Engineer: What is the target, and where does the binder sit?

Analyst: It is an anti-anti-sigma factor from Actinomycetospora, possibly just one domain of it. The binder, a nanobody, sits across an arginine-rich strand, a helix and nearby loops. All structures and binding outcomes here are predictions, with no measurements behind them.

Engineer: Here is the target sequence: MDVHPRAVRIRMYGDLDAGAAPRLHRVLTDTIAQVVEGPRTSVVRMTIDLEAVDLLAAAGMTVLLRARGVAESHGLDWVVCVNPRGRRALTMAGLDGALLLRR

And the starting nanobody, our first baseline: EVKLVESGGGLVQPGGSLRLSCAASGSIFIMSVMGWYRQTPGKQRDLVADIRIDGSTRYGDSVKGRFTISRDNTKNTVYLQMNSLKPEDTAVYYCYGWDSEDFIYWGQGTQVTVSS

Predicted complex (target, then binder):
């Protein structure tokens, strides 16, 4: 019996560009499904660890935004961790408020 | 980098059997949960089976009694014995694992095709 909030963490590597977008989409949607129906149904937070990501491109940002919407529709908190390059990319795109604000 | 590597898929006739394996490499932790989801074209993903480190298991309704999941903790490997295979079992089977630090990992998938 688990009475404390739990998190799921996903670590990504390499470039999150148009070529990686389908895999990123699959990983995120499958993880949300796991949280909803899987062995860890007490999860209340989804943490996306992008600190090892070399390039965070617009296609990757789009997938992250869509997945955040799906996660929030299931009551999950959404947290993204980025390295300094990723933070600059999000800021230049105007998406740092949309992707980094929630804990 | 932690990687999940699936093997054992292929083509089999109805009523046949296959054994899938999935090994977690690069992890310093024994996985707390390992298991399988499958993707049928045009359908939502289904839970197939998963197994916790203590040996407790969970099965999807459509595979109960036909599939058996097991694990070897010394190799960080999960196995899926699939018996009495049916055409509706045709799918891409994705291994997944949770480590003790709450990270989840996904394999690239292995194709299983059941057809005469």
């Amino acid at each position: 019996m688990d009475v404390h909030p739990r998190a799921v963490r996903i670590r990504m590597y390499g470039d999150l560009d148009a070529g990686a977008a389908p895999r990123l989409h699959r990983v995120l949607t499958d993880t949300i499904a796991q949280v909803v129906e899987g062995p860890r149904t007490s999860v209340v937070r989804m943490t996306i660890d992008l600190e090892a990501v070399d390039l965070l491109a617009a296609a990757g940002m789009t997938v992250l935004l869509r997945a955040r919407g799906v996660a929030e529709s299931h009551g999950l908190d959404w947290v993204v961790c980025v390295n300094p390059r990723g933070r600059r990319a999000l800021t230049m795109a105007g998406l740092d408020g949309a992707l980094l604000l929630r804990r | 980098e932690v990687k999940l590597v699936e093997s054992g898929g292929g083509l089999v006739q109805p009523g046949g059997s296959l054994r899938l394996s999935c090994a977690a490499s690069g992890s310093i932790f024994i996985m707390s949960v390992m298991g399988w989801y499958r993707q049928t074209p045009g359908k939502q993903r289904d839970l197939v089976a998963d197994i916790r480190i203590d040996g407790s298991t969970r099965y999807g309704d459509s595979v109960k009694g036909r599939f058996t999941i097991s694990r070897d903790n010394t190799k960080n490997t999960v196995y899926l014995q699939m018996n009495s295979l049916k055409p509706e079992d045709t799918a891409v089977y994705y291994c997944y694992g949770w480590d003790s630090e709450d990270f989840i990992y996904w394999g690239q998938g292995t194709q299983v095709t059941v057809s005469s």

Numbering runs sequentially along each chain, without an antibody scheme. What does F29S/I104P do to the binder?

Analyst: Predicted affinity falls sharply, and no reliable pose emerges. Phe29 in CDR1 has no lasting contact with the target. Ile104 in CDR3 rests against the target's Val8 and Thr31 and pairs backbone to backbone with its Arg9. Proline lacks an amide hydrogen and restricts the backbone, so it may disrupt that pairing.

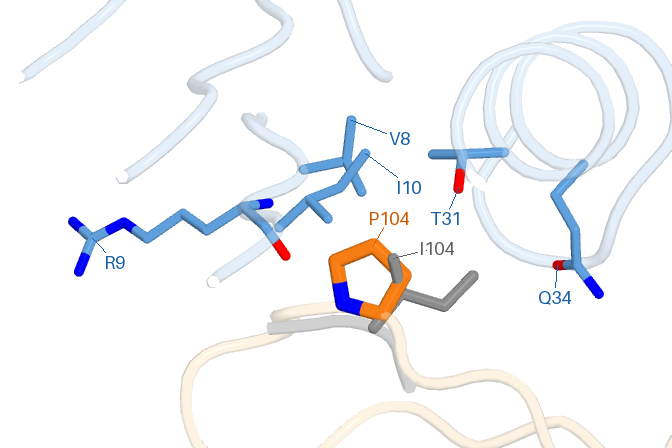
I104P overlaid on the earlier pose near target Val8, Arg9 and Thr31, with the old side chain gray, the new one orange and target residues blue. Throughout, dashed lines are the polar contacts of just the one model drawn; the discussion ignores those that don't recur across predictions.

Engineer: What about R52K/F103Y?

Analyst: Computed binding goes up, making this the baseline. Position 52 in CDR2 makes no consistent contact as either residue. In CDR3, Phe103 lies against the target's Arg9, Ile10 and Arg11. Tyrosine gives up Ile10 but adds hydrogen bonds to Arg11 and Asp49. These may help, though neither substitution is tested alone.

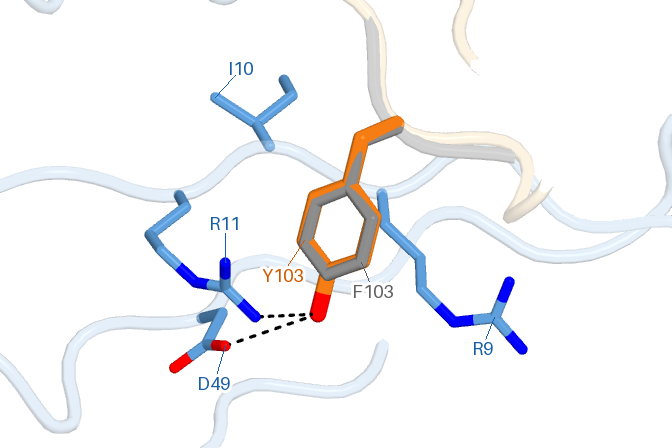
F103Y beside target Arg9, Ile10, Arg11 and Asp49.

Engineer: How does E101D/I104S fare?

Analyst: It is predicted to weaken binding greatly, leaving the pose uncertain. In the baseline, both CDR3 residues make hydrogen bonds involving backbone with the target's Arg9. Aspartate keeps the charge at 101, while serine removes the hydrophobic bulk that Ile104 sets against the target's Val8, which seems the likelier cost.

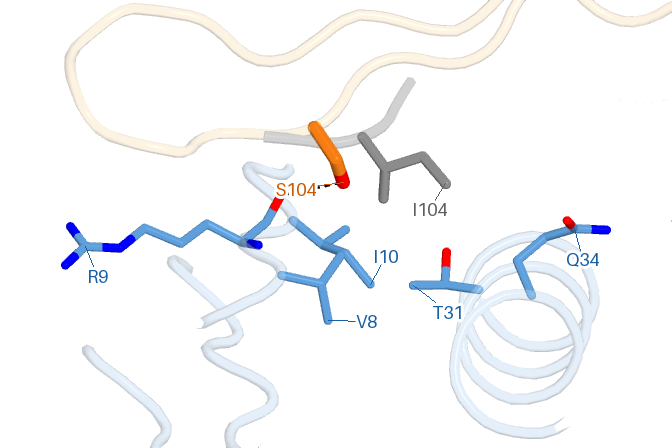
I104S near target Val8, Arg9, Thr31 and Gln34.

Engineer: And W98E/I104S?

Analyst: That comes out far behind in the prediction, with no dependable placement. Trp98 in CDR3 contacts the target's Val8, Gln34 and Arg40, and hydrogen-bonds to Gln34. Glutamate might suit the arginine, but together these substitutions strip away much of the nonpolar surface facing Val8.

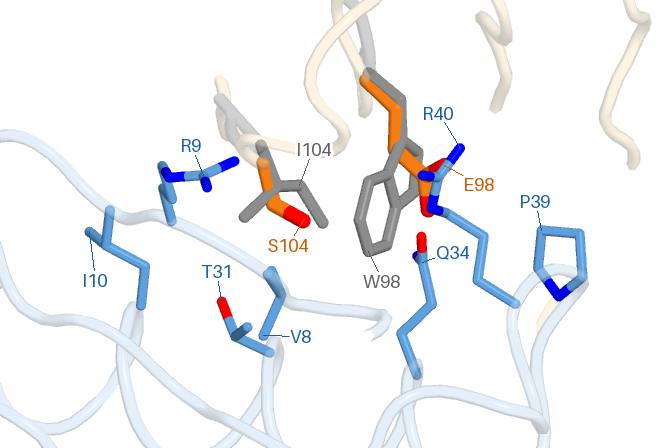
W98E/I104S overlaid on the earlier pose near target Val8, Gln34 and Arg40.

Engineer: What happens with Y96F/Y103E?

Analyst: Computed binding drops steeply, and the pose is unresolved. Tyr96 in CDR3 sits against the target's Gln34, and phenylalanine removes its hydroxyl. Glutamate at 103 replaces the ring lying along the target's Arg9 and Arg11. An opposite charge may be a poor substitute for that flat surface, particularly with the target's acidic Asp49 nearby.

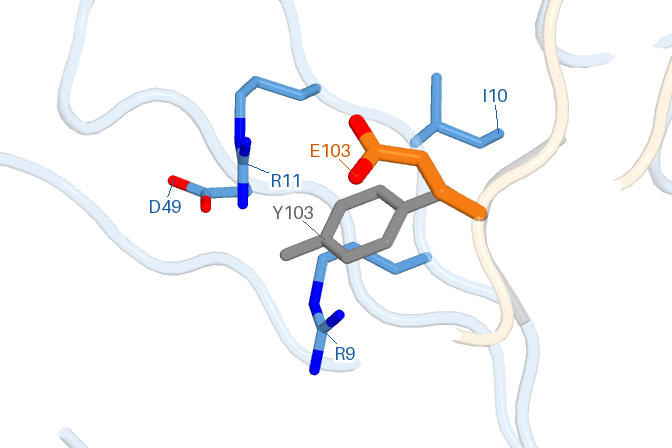
Y103E beside target Arg9, Arg11 and Asp49.

Engineer: How about W98I/Y103D?

Analyst: The pair is predicted to be very harmful, and the binder finds no convincing position. Isoleucine stays hydrophobic but lacks Trp98's breadth and its ability to hydrogen-bond with the target's Gln34. Aspartate again removes the ring from the target's arginines. Either loss could be responsible.

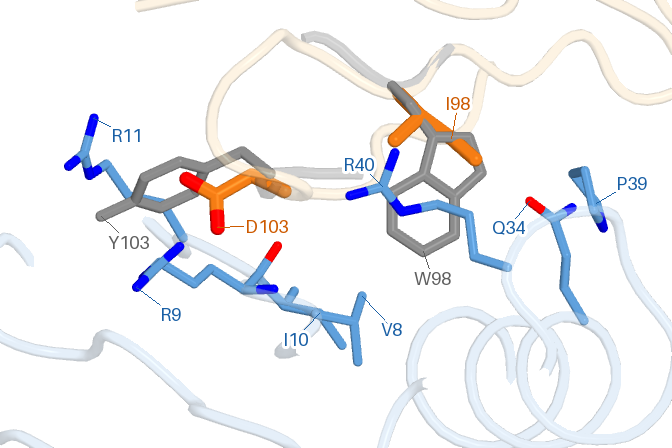
W98I/Y103D overlaid on the earlier pose near target Val8, Arg9, Arg11, Gln34 and Arg40.

Engineer: What comes of R58Q/Y96H?

Analyst: Predicted affinity falls. Arg58 in CDR2 leans on the target's Pro39, which the shorter glutamine only grazes. His96 forms a hydrogen bond to the target's Gln34, but the binder's Trp98 loses its own. The new bond apparently does not make up for what is given up.

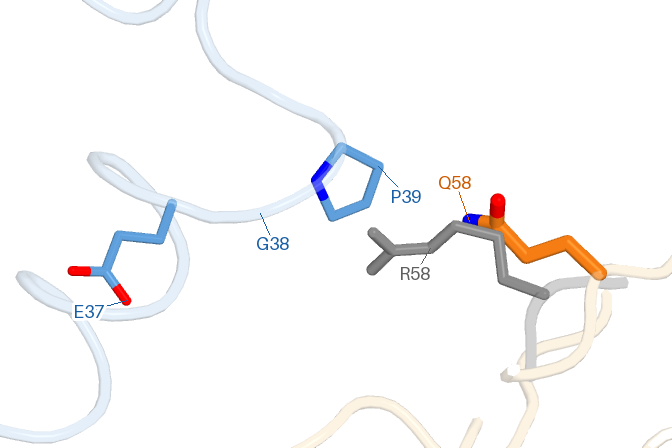
R58Q near target Glu37, Gly38 and Pro39.

Engineer: And D50L/Y96M?

Analyst: This design is predicted to weaken binding. Asp50 in CDR2 just brushes the target's Pro39, and leucine makes no regular contact. Met96 hardly reaches the target's Gln34. The binder's Tyr37 gains a hydrogen bond to Gln34, while its Trp98 loses one and picks up the target's Val43. The binder's Arg58 also leaves Pro39. A flexible chain at 96 may support this patch less well than a ring.

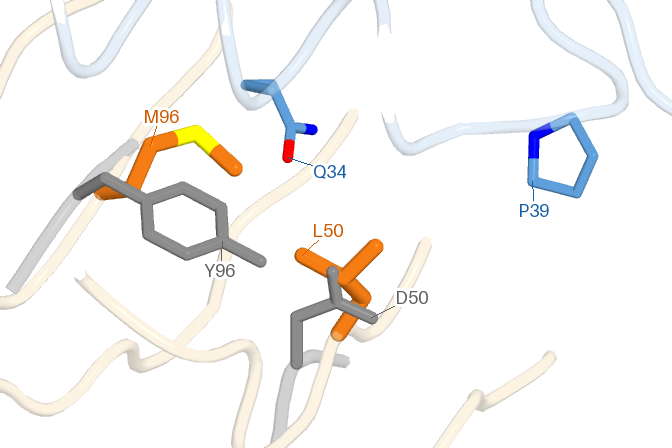
D50L/Y96M near target Gln34 and Pro39.

Engineer: Where does Y96N/E101D land?

Analyst: Far behind in the prediction, without a trustworthy pose. Asparagine could hydrogen-bond to the target's Gln34, but offers much less surface than Tyr96. The shortening of Glu101, beside the target's Arg9, could also contribute.

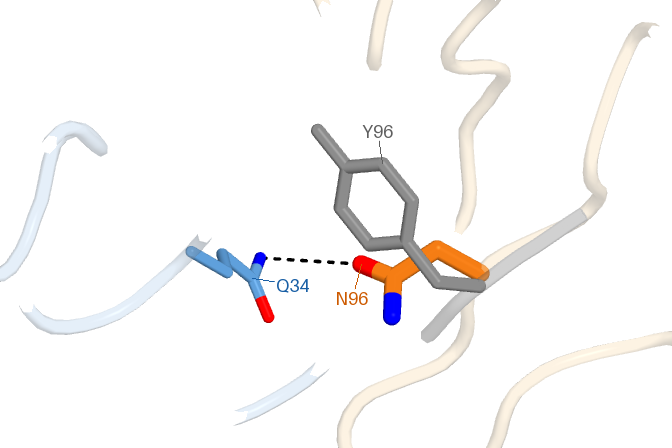
Y96N beside target Gln34.

Engineer: What does D50L/Y103W give?

Analyst: Computed binding goes down a long way, and no clear pose remains. Tryptophan keeps 103 aromatic, but it is bulkier and lacks the hydroxyl suited to the target's Arg11 and Asp49. Leu50 removes an acid near the target's Pro39, yet it still allows a pose alongside Met96, so I suspect the larger ring fits poorly.

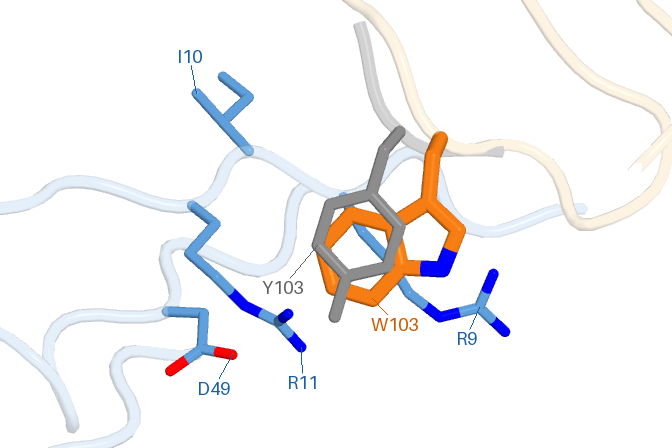
Y103W beside target Arg9, Ile10, Arg11 and Asp49.

Engineer: How does R58N/W98D compare?

Analyst: Predicted affinity falls heavily, with the binder's placement in doubt. Asparagine shortens the side chain that reaches the target's Pro39. Aspartate replaces the broad ring spanning the target's Val8, Gln34 and Arg40, a spot that seems to need surface more than negative charge.

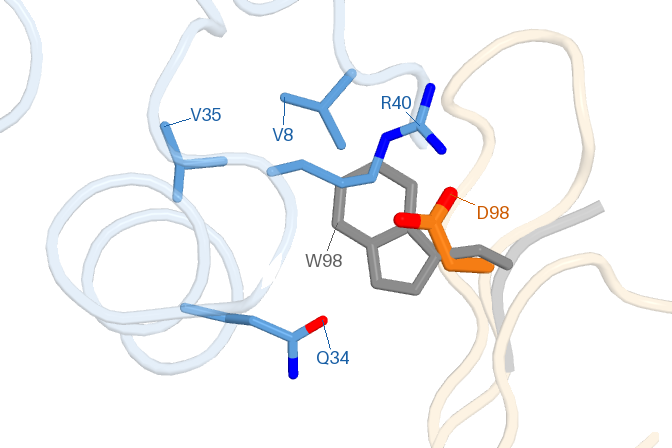
W98D overlaid on the earlier pose near target Val8, Gln34, Val35 and Arg40.

Engineer: What about Y103I/I104V?

Analyst: It is predicted to be strongly harmful, and the pose is unreliable. Ile103 offers neither a flat face for the target's Arg9 and Arg11 nor a hydroxyl for Asp49. Val104 trims the side chain facing the target's Val8. Hydrophobic character alone looks insufficient along this strand.

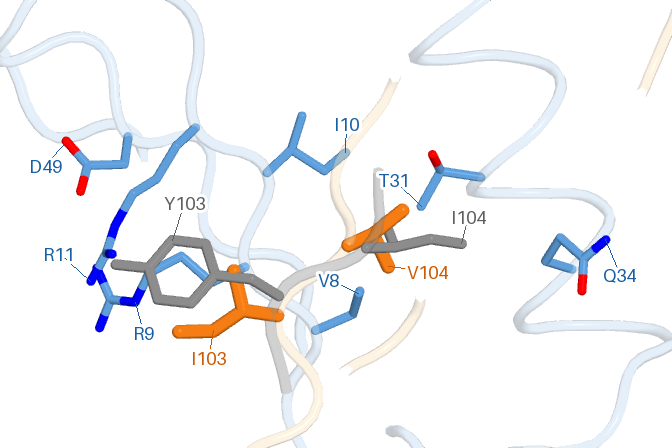
Y103I/I104V near target Val8, Arg9, Arg11, Thr31 and Asp49.

Engineer: And Y96W/Y103F?

Analyst: It comes out ahead in the prediction and becomes the baseline, keeping Lys52. Trp96 retains the target's Gln34 and extends to Pro39. Phe103 still lies on the target's Arg9 and Arg11, without tyrosine's hydrogen bonds, so those appear dispensable.

Elsewhere, the binder's Ser32 gains a hydrogen bond to the target's Arg40, and its framework Arg45 gains one to the backbone of the target's Asp30, plus contact with Ala33. The binder's Trp98 loses its bond to Gln34. The wider contact may explain the gain.

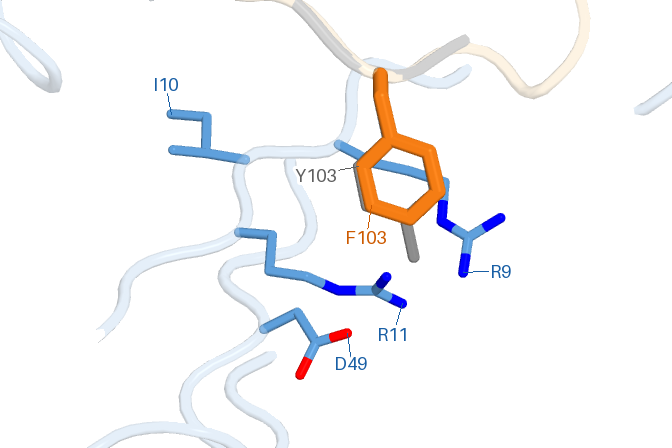
Y103F beside target Arg9, Ile10, Arg11 and Asp49.

Engineer: What does F103Y/I104L do?

Analyst: Computed binding stays about level, so the baseline stands. Tyr103 restores hydrogen bonds to the target's Arg11 and Asp49. Leu104 keeps isoleucine's contacts with the target's Val8, Thr31 and Gln34, preserves the backbone pairing with Arg9 and adds Ile10. The binder's Trp98 regains its bond to Gln34 but leaves the target's Val43. Leucine seems tolerated, though the added contacts bring no net predicted benefit.

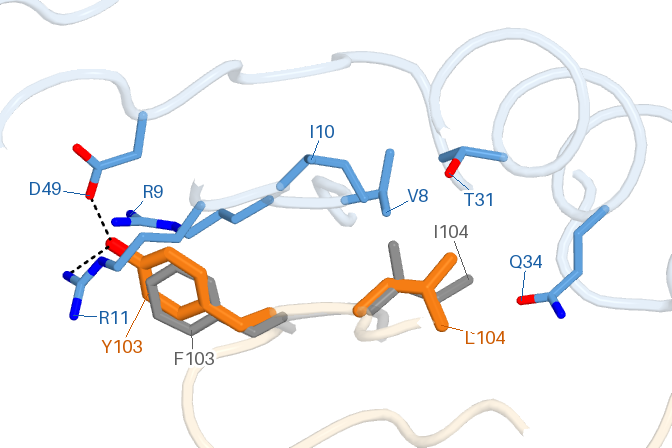
F103Y/I104L near target Val8, Arg9, Ile10, Arg11, Thr31 and Asp49.

Engineer: How does D50E/W96Y turn out?

Analyst: It is predicted to strengthen binding and becomes the baseline. Where Asp50 only skims the target's Pro39, the longer glutamate forms a salt bridge with Arg40. Tyr96 keeps Gln34 and gives up Pro39.

The binder's Trp98 bonds to Gln34 again and reaches the target's Pro5, while its Phe103 picks up Ile10. The extra contacts that Ser32 and Arg45 make alongside Trp96 disappear. The salt bridge is a plausible source of the gain, though both positions change together.

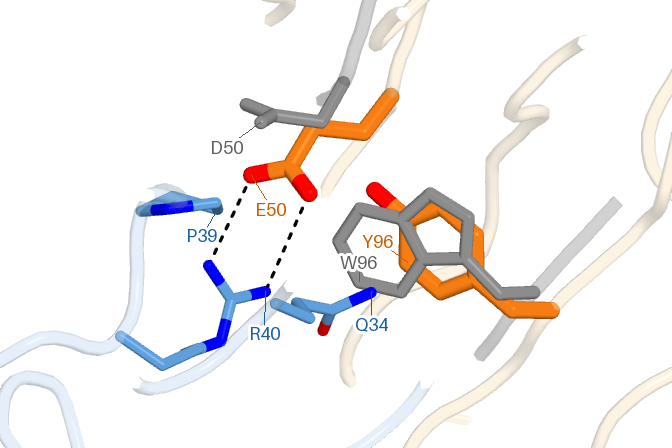
D50E/W96Y near target Gln34, Pro39 and Arg40.

Engineer: What about R58K/Y96F?

Analyst: Predicted affinity falls sharply. Lys58 makes only glancing contact with the target's Pro39, where arginine rests against it. Phe96 still meets the target's Gln34, and the binder's Arg45 gains Ala33. These modest shifts don't explain so large a drop.

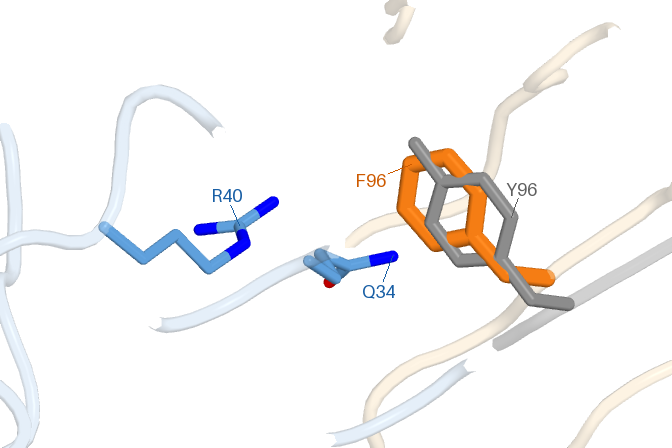
Y96F near target Gln34 and Arg40.

Engineer: And S32Y/Y96N?

Analyst: Computed binding goes far down, with no credible pose. Ser32 in CDR1 touches the target's Met1, where tyrosine may be too bulky. Asn96 again removes the ring against the target's Gln34, and could account for the result itself.

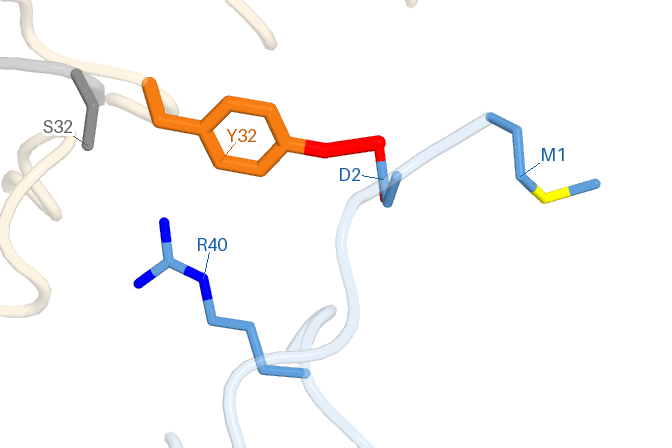
S32Y near target Met1, Asp2 and Arg40.

Engineer: Which design is best overall?

Analyst: The one from the D50E/W96Y step. Positions 96 and 103 are back to their starting residues, so it differs from the start only by D50E/R52K. It comes out far ahead of the start in the prediction, with moderate confidence in its interface.

Its sequence is: EVKLVESGGGLVQPGGSLRLSCAASGSIFIMSVMGWYRQTPGKQRDLVAEIKIDGSTRYGDSVKGRFTISRDNTKNTVYLQMNSLKPEDTAVYYCYGWDSEDFIYWGQGTQVTVSS

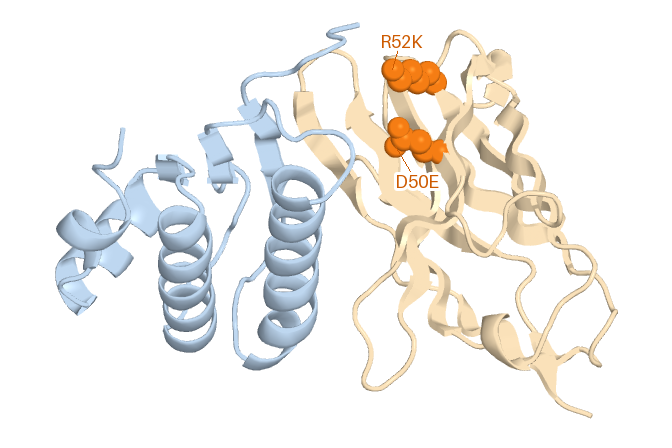
The final complex, with the target pale blue, the binder pale orange and side chains that differ from the start as orange spheres.

Engineer: So what does this target want from a binder?

Analyst: The predictions favor a CDR3 that pairs with the target's Arg9 through the backbones of Asp102 and Ile104. They favor isoleucine or leucine at 104 against Val8, phenylalanine or tyrosine at 103 along Arg9 and Arg11, tryptophan at 98 between Val8, Gln34 and Arg40, and tyrosine or tryptophan at 96 against Gln34.

In CDR2, they favor Glu50 reaching the target's Arg40 and Arg58 resting on its Pro39. The framework, unchanged throughout, holds the helix: Arg45 forms a salt bridge with the target's Asp30, Trp106 hydrogen-bonds to Thr31, and Tyr37 lies against Gln34.

Substitutions come in pairs, so individual blame is uncertain. Still, the predictions argue against acids at 98 or 103 despite the nearby arginines, tryptophan or isoleucine at 103, proline or smaller residues at 104, smaller side chains than tyrosine at 96, and replacing Arg58.